Designing a nanobody against a putative esterase from Eubacteriales

The target, a putative esterase or possibly one domain of it: MIHETTLRARYGETDQMGIIYHPNYYVYFEIGRTEFLREMGGMSYKDMEDAGIMLPIVETHCRYRIPARYDDCLIVKTGIKDMTVARISFSYQLVRAEDGEILAEGETVSAFTNKEGRPVNLKKFNPEIYDKLFSFKTKAV

The starting nanobody: QVQLVESGGGLVQAEGSLRLSCLVSGDLVLFATYGWYRQAPGKQREFVARIVSSTKSAYADSVRGRFTISKDNSKKTLYLQMGSLQPEDTAVYYCRLEQEGDYWGQGTQVTVSS

Predicted starting complex, target first:
Amino acid sequence: MIHETTLRARYGETDQMGIIYHPNYYVYFEIGRTEFLREMGGMSYKDMEDAGIMLPIVETHCRYRIPARYDDCLIVKTGIKDMTVARISFSYQLVRAEDGEILAEGETVSAFTNKEGRPVNLKKFNPEIYDKLFSFKTKAV
Amino acid sequence: QVQLVESGGGLVQAEGSLRLSCLVSGDLVLFATYGWYRQAPGKQREFVARIVSSTKSAYADSVRGRFTISKDNSKKTLYLQMGSLQPEDTAVYYCRLEQEGDYWGQGTQVTVSS
């Protein structure tokens, strides 16, 4: 299951070299992840928090292939790479809409915690949410 | 391992139409980019068309408006619908899949007679 989010790279996101500054790619990934949960999962990140499930980031990766530039129309492709009862990993691909070039590839890993930040087994803590998210992982064909 | 098998090439008269198919099999990762390239005798391989997203595709200027790329996920088949063919479209056409690696089919010959 892949979600596609469209955005435009902004002037203020550039660095001294005149390309999109590398940390802003993680902001693009966050947008993609948030919209994935909203549209595919049927619940916003806020809804998950209201249900007592927090998703702190424990690991991030980004491989930069071709620089994004101001005013590029970008597509963030987002999917669930892997999921256990304790963690969920998202994969991302940043594509320039005009020519379809892959600009960057990324991954984020989140732990499942309660509101106190303590790890939970999501299958036990909220089996309905667990089963729903897991169903999107098993459709990678 | 990924395998790409093109079919549908052949001889066609100028102004004619042809539809190429590319059957995709093997281990696909979550993100894969599908496209068509072509190579005329004595020339470098050149970009023809690429699927950008679920709703958008990109084309070389030389084929824009005449060619249409599409993909049928249920059949695992990539298509290139070619219309208003001209002799300069004569080439071996290759489908391409880029994911963790770069995969090419064996090619299918398209010959457009005047």

The site spans a target strand surface that includes Glu4, Lys77 and Ser91 to Gln93, along with the loop from Ala97 to Ile102. The nanobody's CDR1 lies against the strands, CDR2 reaches both strands and loop, and CDR3 meets target Arg65. Numbering is sequential along each chain and follows no antibody scheme.

All structures and outcomes here are model predictions, and experiments might tell a different story. Each variant is built on and compared with the working design, the best one so far.

1. T33Q, in CDR1, far outperforms the starting design in silico. Binder Thr33 only grazes target Gln93 and Ile102, whereas glutamine hydrogen-bonds to the backbone of target Gly100 and rests against Ile102. The longer side chain probably spans a gap that threonine cannot. Binder Lys56 also gains contact with target Glu98, and this variant becomes the working design.

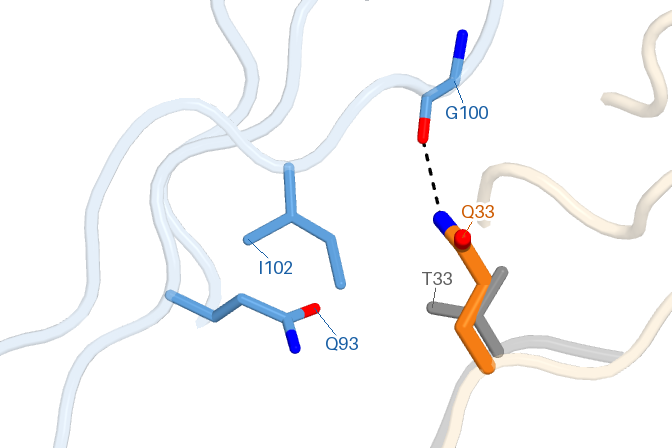
T33Q near target Gln93, Gly100 and Ile102, with the old side chain in gray, the new one in orange and target residues in blue. Dashes in these pictures mark polar contacts in a single prediction; the text follows the consensus of the predictions, so the two can differ.

2. With F31D, in CDR1, computed binding goes down sharply. Binder Phe31 lies against target Ile2, Lys77, Thr78, Ser91, Tyr92 and Gln93, while the aspartate variant has no reliable predicted placement. A short, charged side chain is probably a poor replacement for a ring covering so much surface.

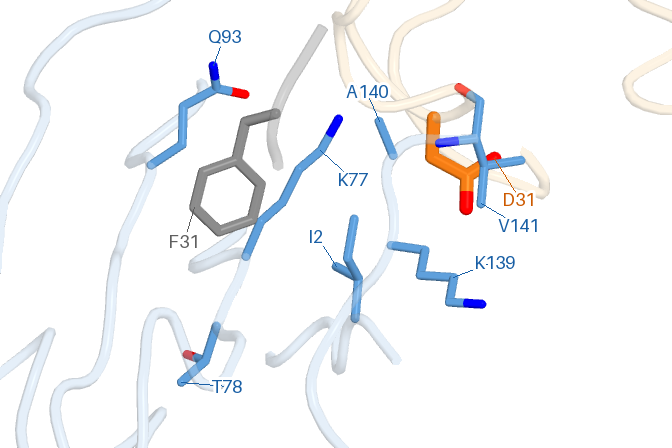
F31D overlaid on the earlier design's pose, near target Ile2, Lys77, Thr78 and Gln93.

3. K56R, in CDR2, is predicted to be tolerated, with essentially no change. Arginine keeps the positive charge and the contact with target Ala97 but loses the one with target Glu98, which suggests that contact matters little. The working design keeps Lys56.

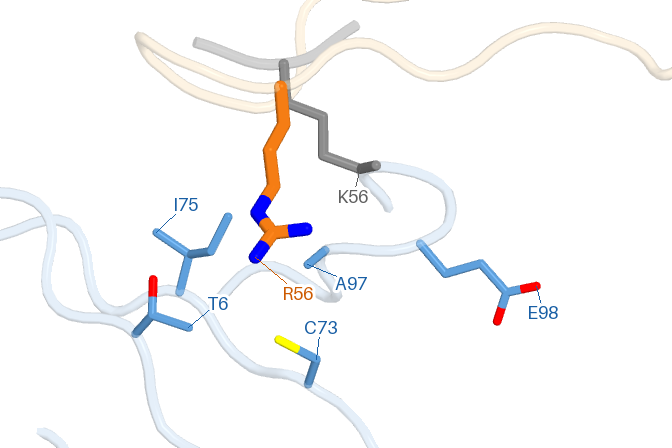
K56R beside target Ile75, Ala97 and Glu98.

4. V52T, in CDR2, is computed to be highly unfavorable. Binder Val52 hydrogen-bonds through its backbone to target Lys77 and nestles against Ala97 and Gly100; with threonine, the model finds no convincing arrangement. The two side chains are nearly the same shape, so the likely cost is a hydroxyl in a spot suited to a methyl group.

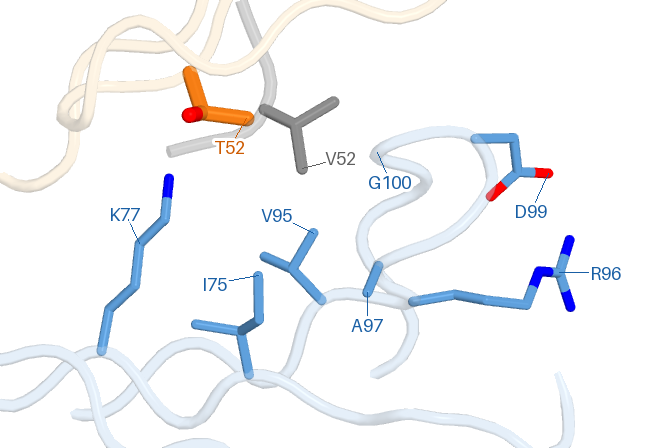
V52T among target Lys77, Val95, Ala97 and Gly100.

5. V52F, S54L and A58D together, all in CDR2, make the nanobody much less likely to bind, by the model. Phe52 retains valine's contacts. Leu54 keeps the backbone hydrogen bond to target Glu4 but lacks serine's side-chain bond. Asp58 hardly reaches target Asp99, which alanine touched, and the like charges may repel. Binder Arg50 and Lys56 also lose their contacts with target Gly100 and Glu98, respectively. No single substitution can be assigned the blame.

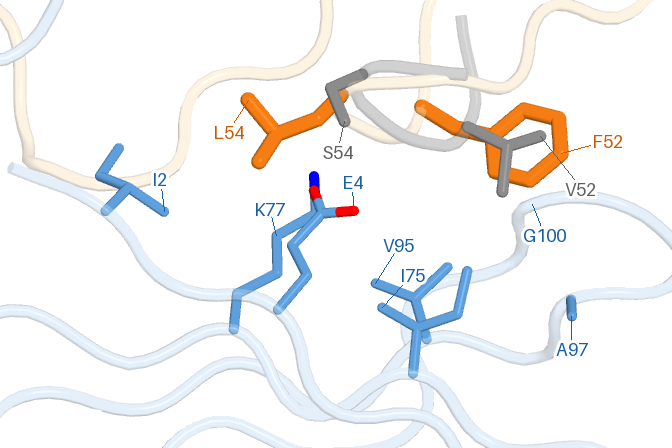
V52F and S54L near target Glu4, Lys77, Ala97 and Gly100.

6. V52E is predicted to be severely damaging. No dependable complex emerges to compare with valine's fit against target Ala97 and Gly100. Burying a carboxylate there is probably costly, in keeping with the result for the polar threonine.

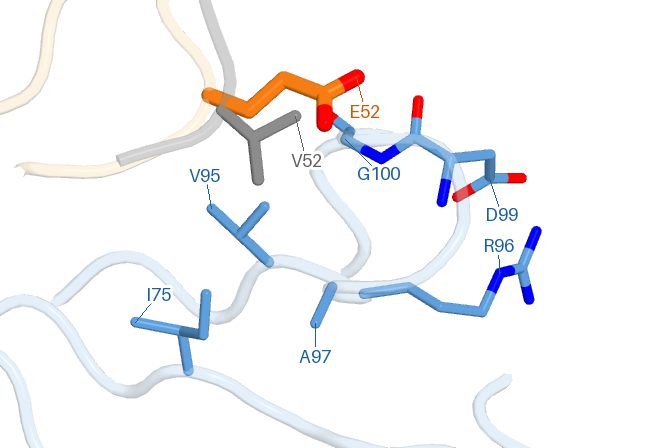
V52E near target Val95, Ala97, Asp99 and Gly100.

7. S54I underperforms in silico. Isoleucine touches target Glu4 and preserves the backbone hydrogen bond, but it has no hydroxyl to offer the carboxylate. The loss of serine's side-chain bond likely explains the decline, and may have contributed in variant 5.

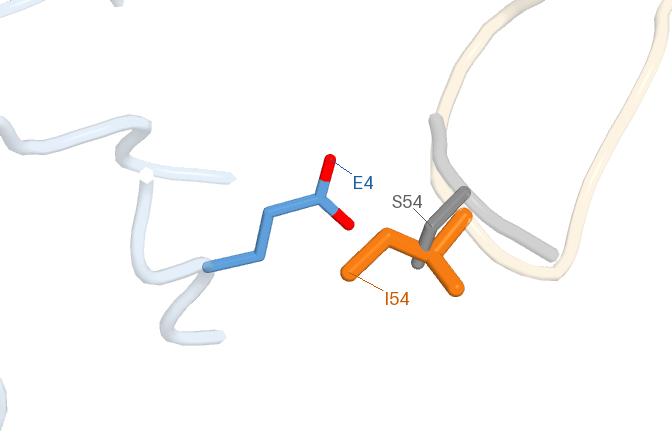
S54I next to target Glu4.

8. Combining L28Y and Q33S in CDR1 with V52A in CDR2 sends computed binding far down. The model cannot place this variant with confidence. Serine may be too short to reach target Gly100, and alanine may leave a void where valine sat. Tyrosine replaces a leucine that only brushes target Ala140. These effects cannot be separated.

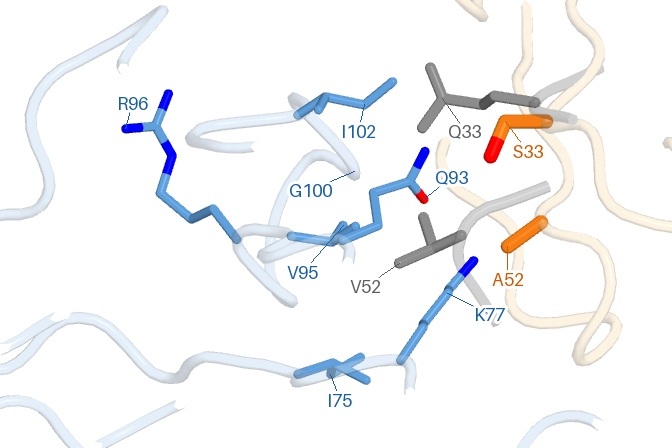
V52A and Q33S overlaid on the earlier design's pose, near target Lys77, Gln93, Gly100 and Ile102.

9. F31Q is computed to be strongly unfavorable. Glutamine hydrogen-bonds to the backbones of target Lys77 and Ser91 and to the Ser91 side chain, while its own backbone bonds to target Gln93. Binder Glu98 also gains contact with target Ile102. However, the ring's contacts with target Ile2, Thr78 and Tyr92 disappear. Taken with F31D, this suggests that polar bonds cannot make up for broad nonpolar coverage here.

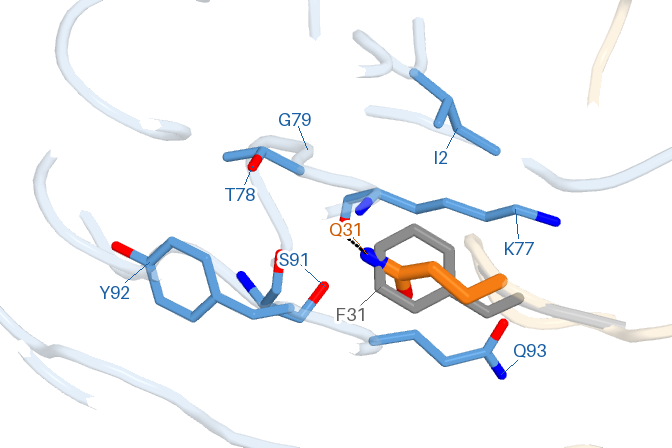
F31Q among target Ile2, Lys77, Thr78, Ser91, Tyr92 and Gln93.

10. L28F and L30M in CDR1, with S53K in CDR2, underperform by a wide margin in silico. In the working design, Leu30 leans on target Gly79 and Thr138, Leu28 skims Ala140, and Ser53 just reaches Glu4, Ile75 and Lys77. Added bulk, or a lysine close to target Lys77, could be the problem, but the variant's placement is too uncertain to tell.

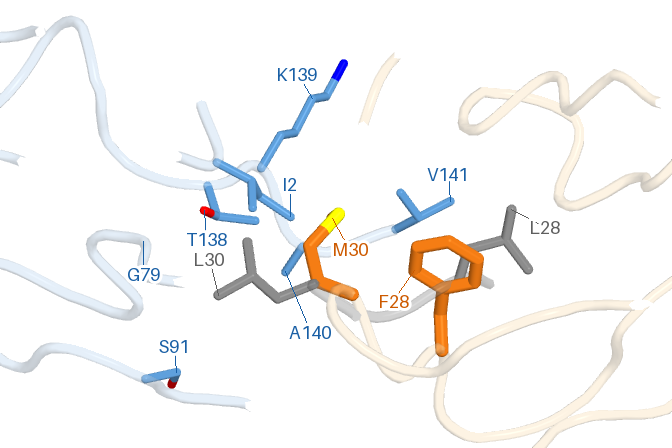
L30M and L28F near target Ile2, Gly79, Thr138 and Ala140.

11. L30A leaves computed binding about where it was. Alanine still touches target Thr138 and exchanges Gly79 for Ile2, so this position seems not to need leucine's bulk. The working design retains Leu30.

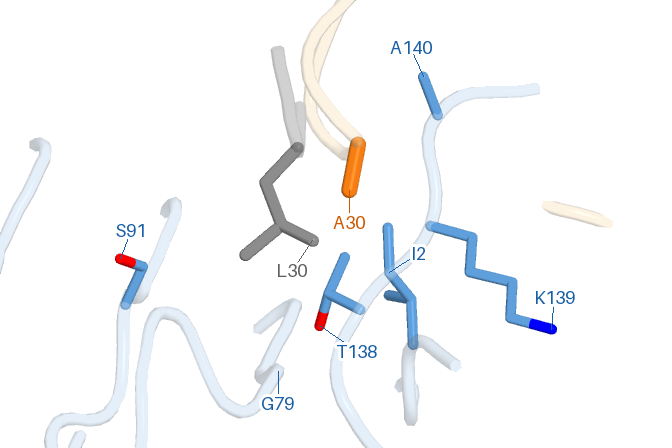
L30A near target Ile2, Gly79 and Thr138.

12. A32P, in CDR1, is predicted to be advantageous. Neither alanine nor proline makes lasting contact with the target, so contacts do not explain the gain. Proline may stiffen the backbone between binder Phe31 and Gln33, holding both in place. Pro32 joins the working design.

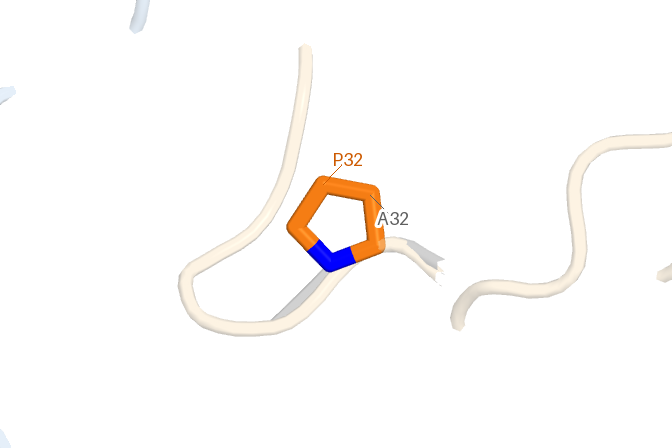
A32P, with no target residue close enough to be drawn.

13. Q33T, which restores the original residue, makes the nanobody less likely to bind, by the model. The hydrogen bond to target Gly100 vanishes, and threonine again only grazes target Gln93 and Ile102. Glutamine's reach appears to matter with Pro32 present too.

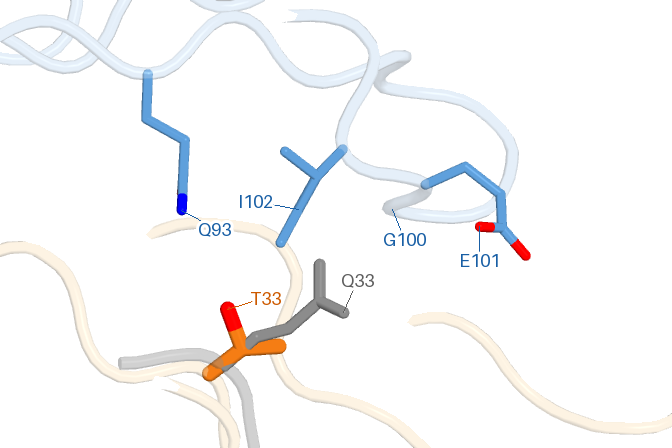
Q33T near target Gln93, Gly100, Glu101 and Ile102.

14. With V29E in CDR1, A58V in CDR2 and E98Q in CDR3, computed binding goes up. Binder position 29 has no stable target contact before or after, and Val58 touches target Asp99 as alanine did. Gln98 gives up glutamate's salt bridge to target Arg65 and only brushes Ile102. Meanwhile, binder Gln99 gains a backbone hydrogen bond to that arginine, and binder Leu28 settles against target Val141. A small repositioning may be responsible, but no substitution can be credited alone. All three enter the working design.

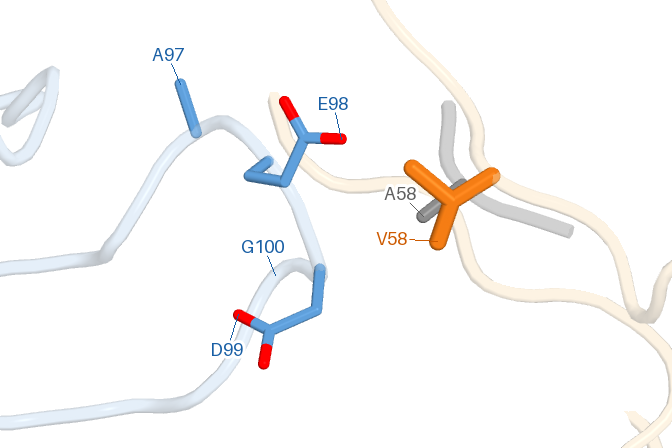
A58V beside target Ala97, Glu98, Asp99 and Gly100.

15. L28Y, V52W and V58I together are predicted to be very damaging. They enlarge binder side chains that meet target Val141, Gly100 and Asp99, respectively, and the model yields no trustworthy complex. Crowding by tryptophan is plausible, although its effect is not isolated. The working design stays as it is.

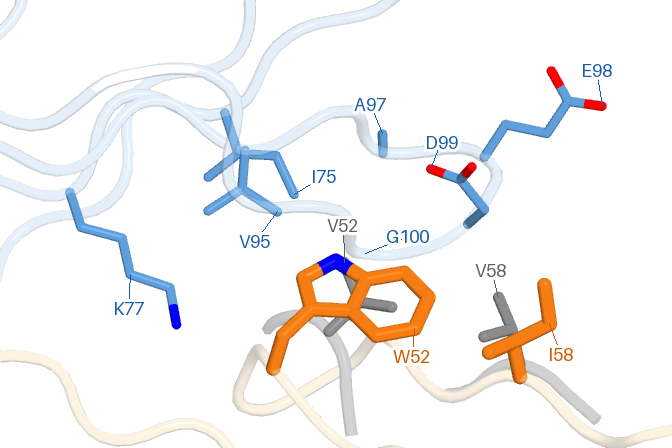
V52W and V58I near target Lys77, Ala97, Asp99 and Gly100.

The best design overall is variant 14, which carries V29E, A32P, T33Q, A58V and E98Q. It far outperforms the start in silico, and its interface is predicted with confidence.

Its sequence: QVQLVESGGGLVQAEGSLRLSCLVSGDLELFPQYGWYRQAPGKQREFVARIVSSTKSVYADSVRGRFTISKDNSKKTLYLQMGSLQPEDTAVYYCRLQQEGDYWGQGTQVTVSS

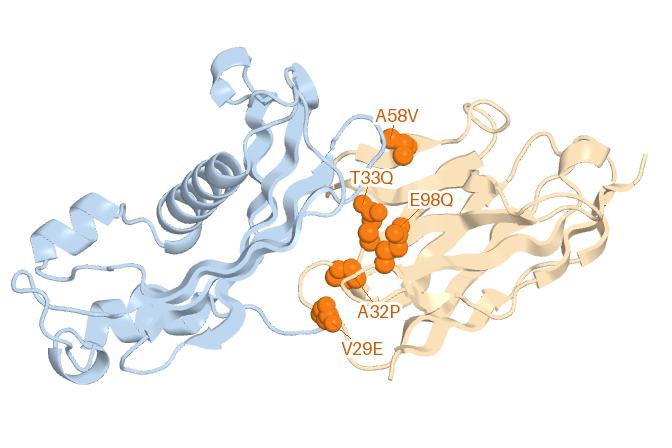
The whole final complex, with the target in pale blue, the binder in pale orange and side chains that differ from the start as orange spheres.

For this target, the predictions favor an aromatic ring at binder position 31 to cover the surface around target Lys77 and Tyr92, and a compact nonpolar valine at 52 against target Gly100. They also favor glutamine at 33, long enough to bond to the Gly100 backbone, and serine at 54, with a hydroxyl for target Glu4. Proline at 32 appears to help indirectly, while Glu29, Val58 and Gln98 are supported only as a group. Binder Arg50 and Glu100 form salt bridges with target Glu101 and Arg63, respectively, though neither is varied here.

The model tolerates alanine at binder position 30 and arginine at 56. It argues against polar or acidic replacements at 31 and 52, shortening 33, and trading the hydroxyl at 54 for a hydrophobic group. Aromatics at 28 and 52 deserve caution too, though they appear only in combinations, all of which fare poorly in silico.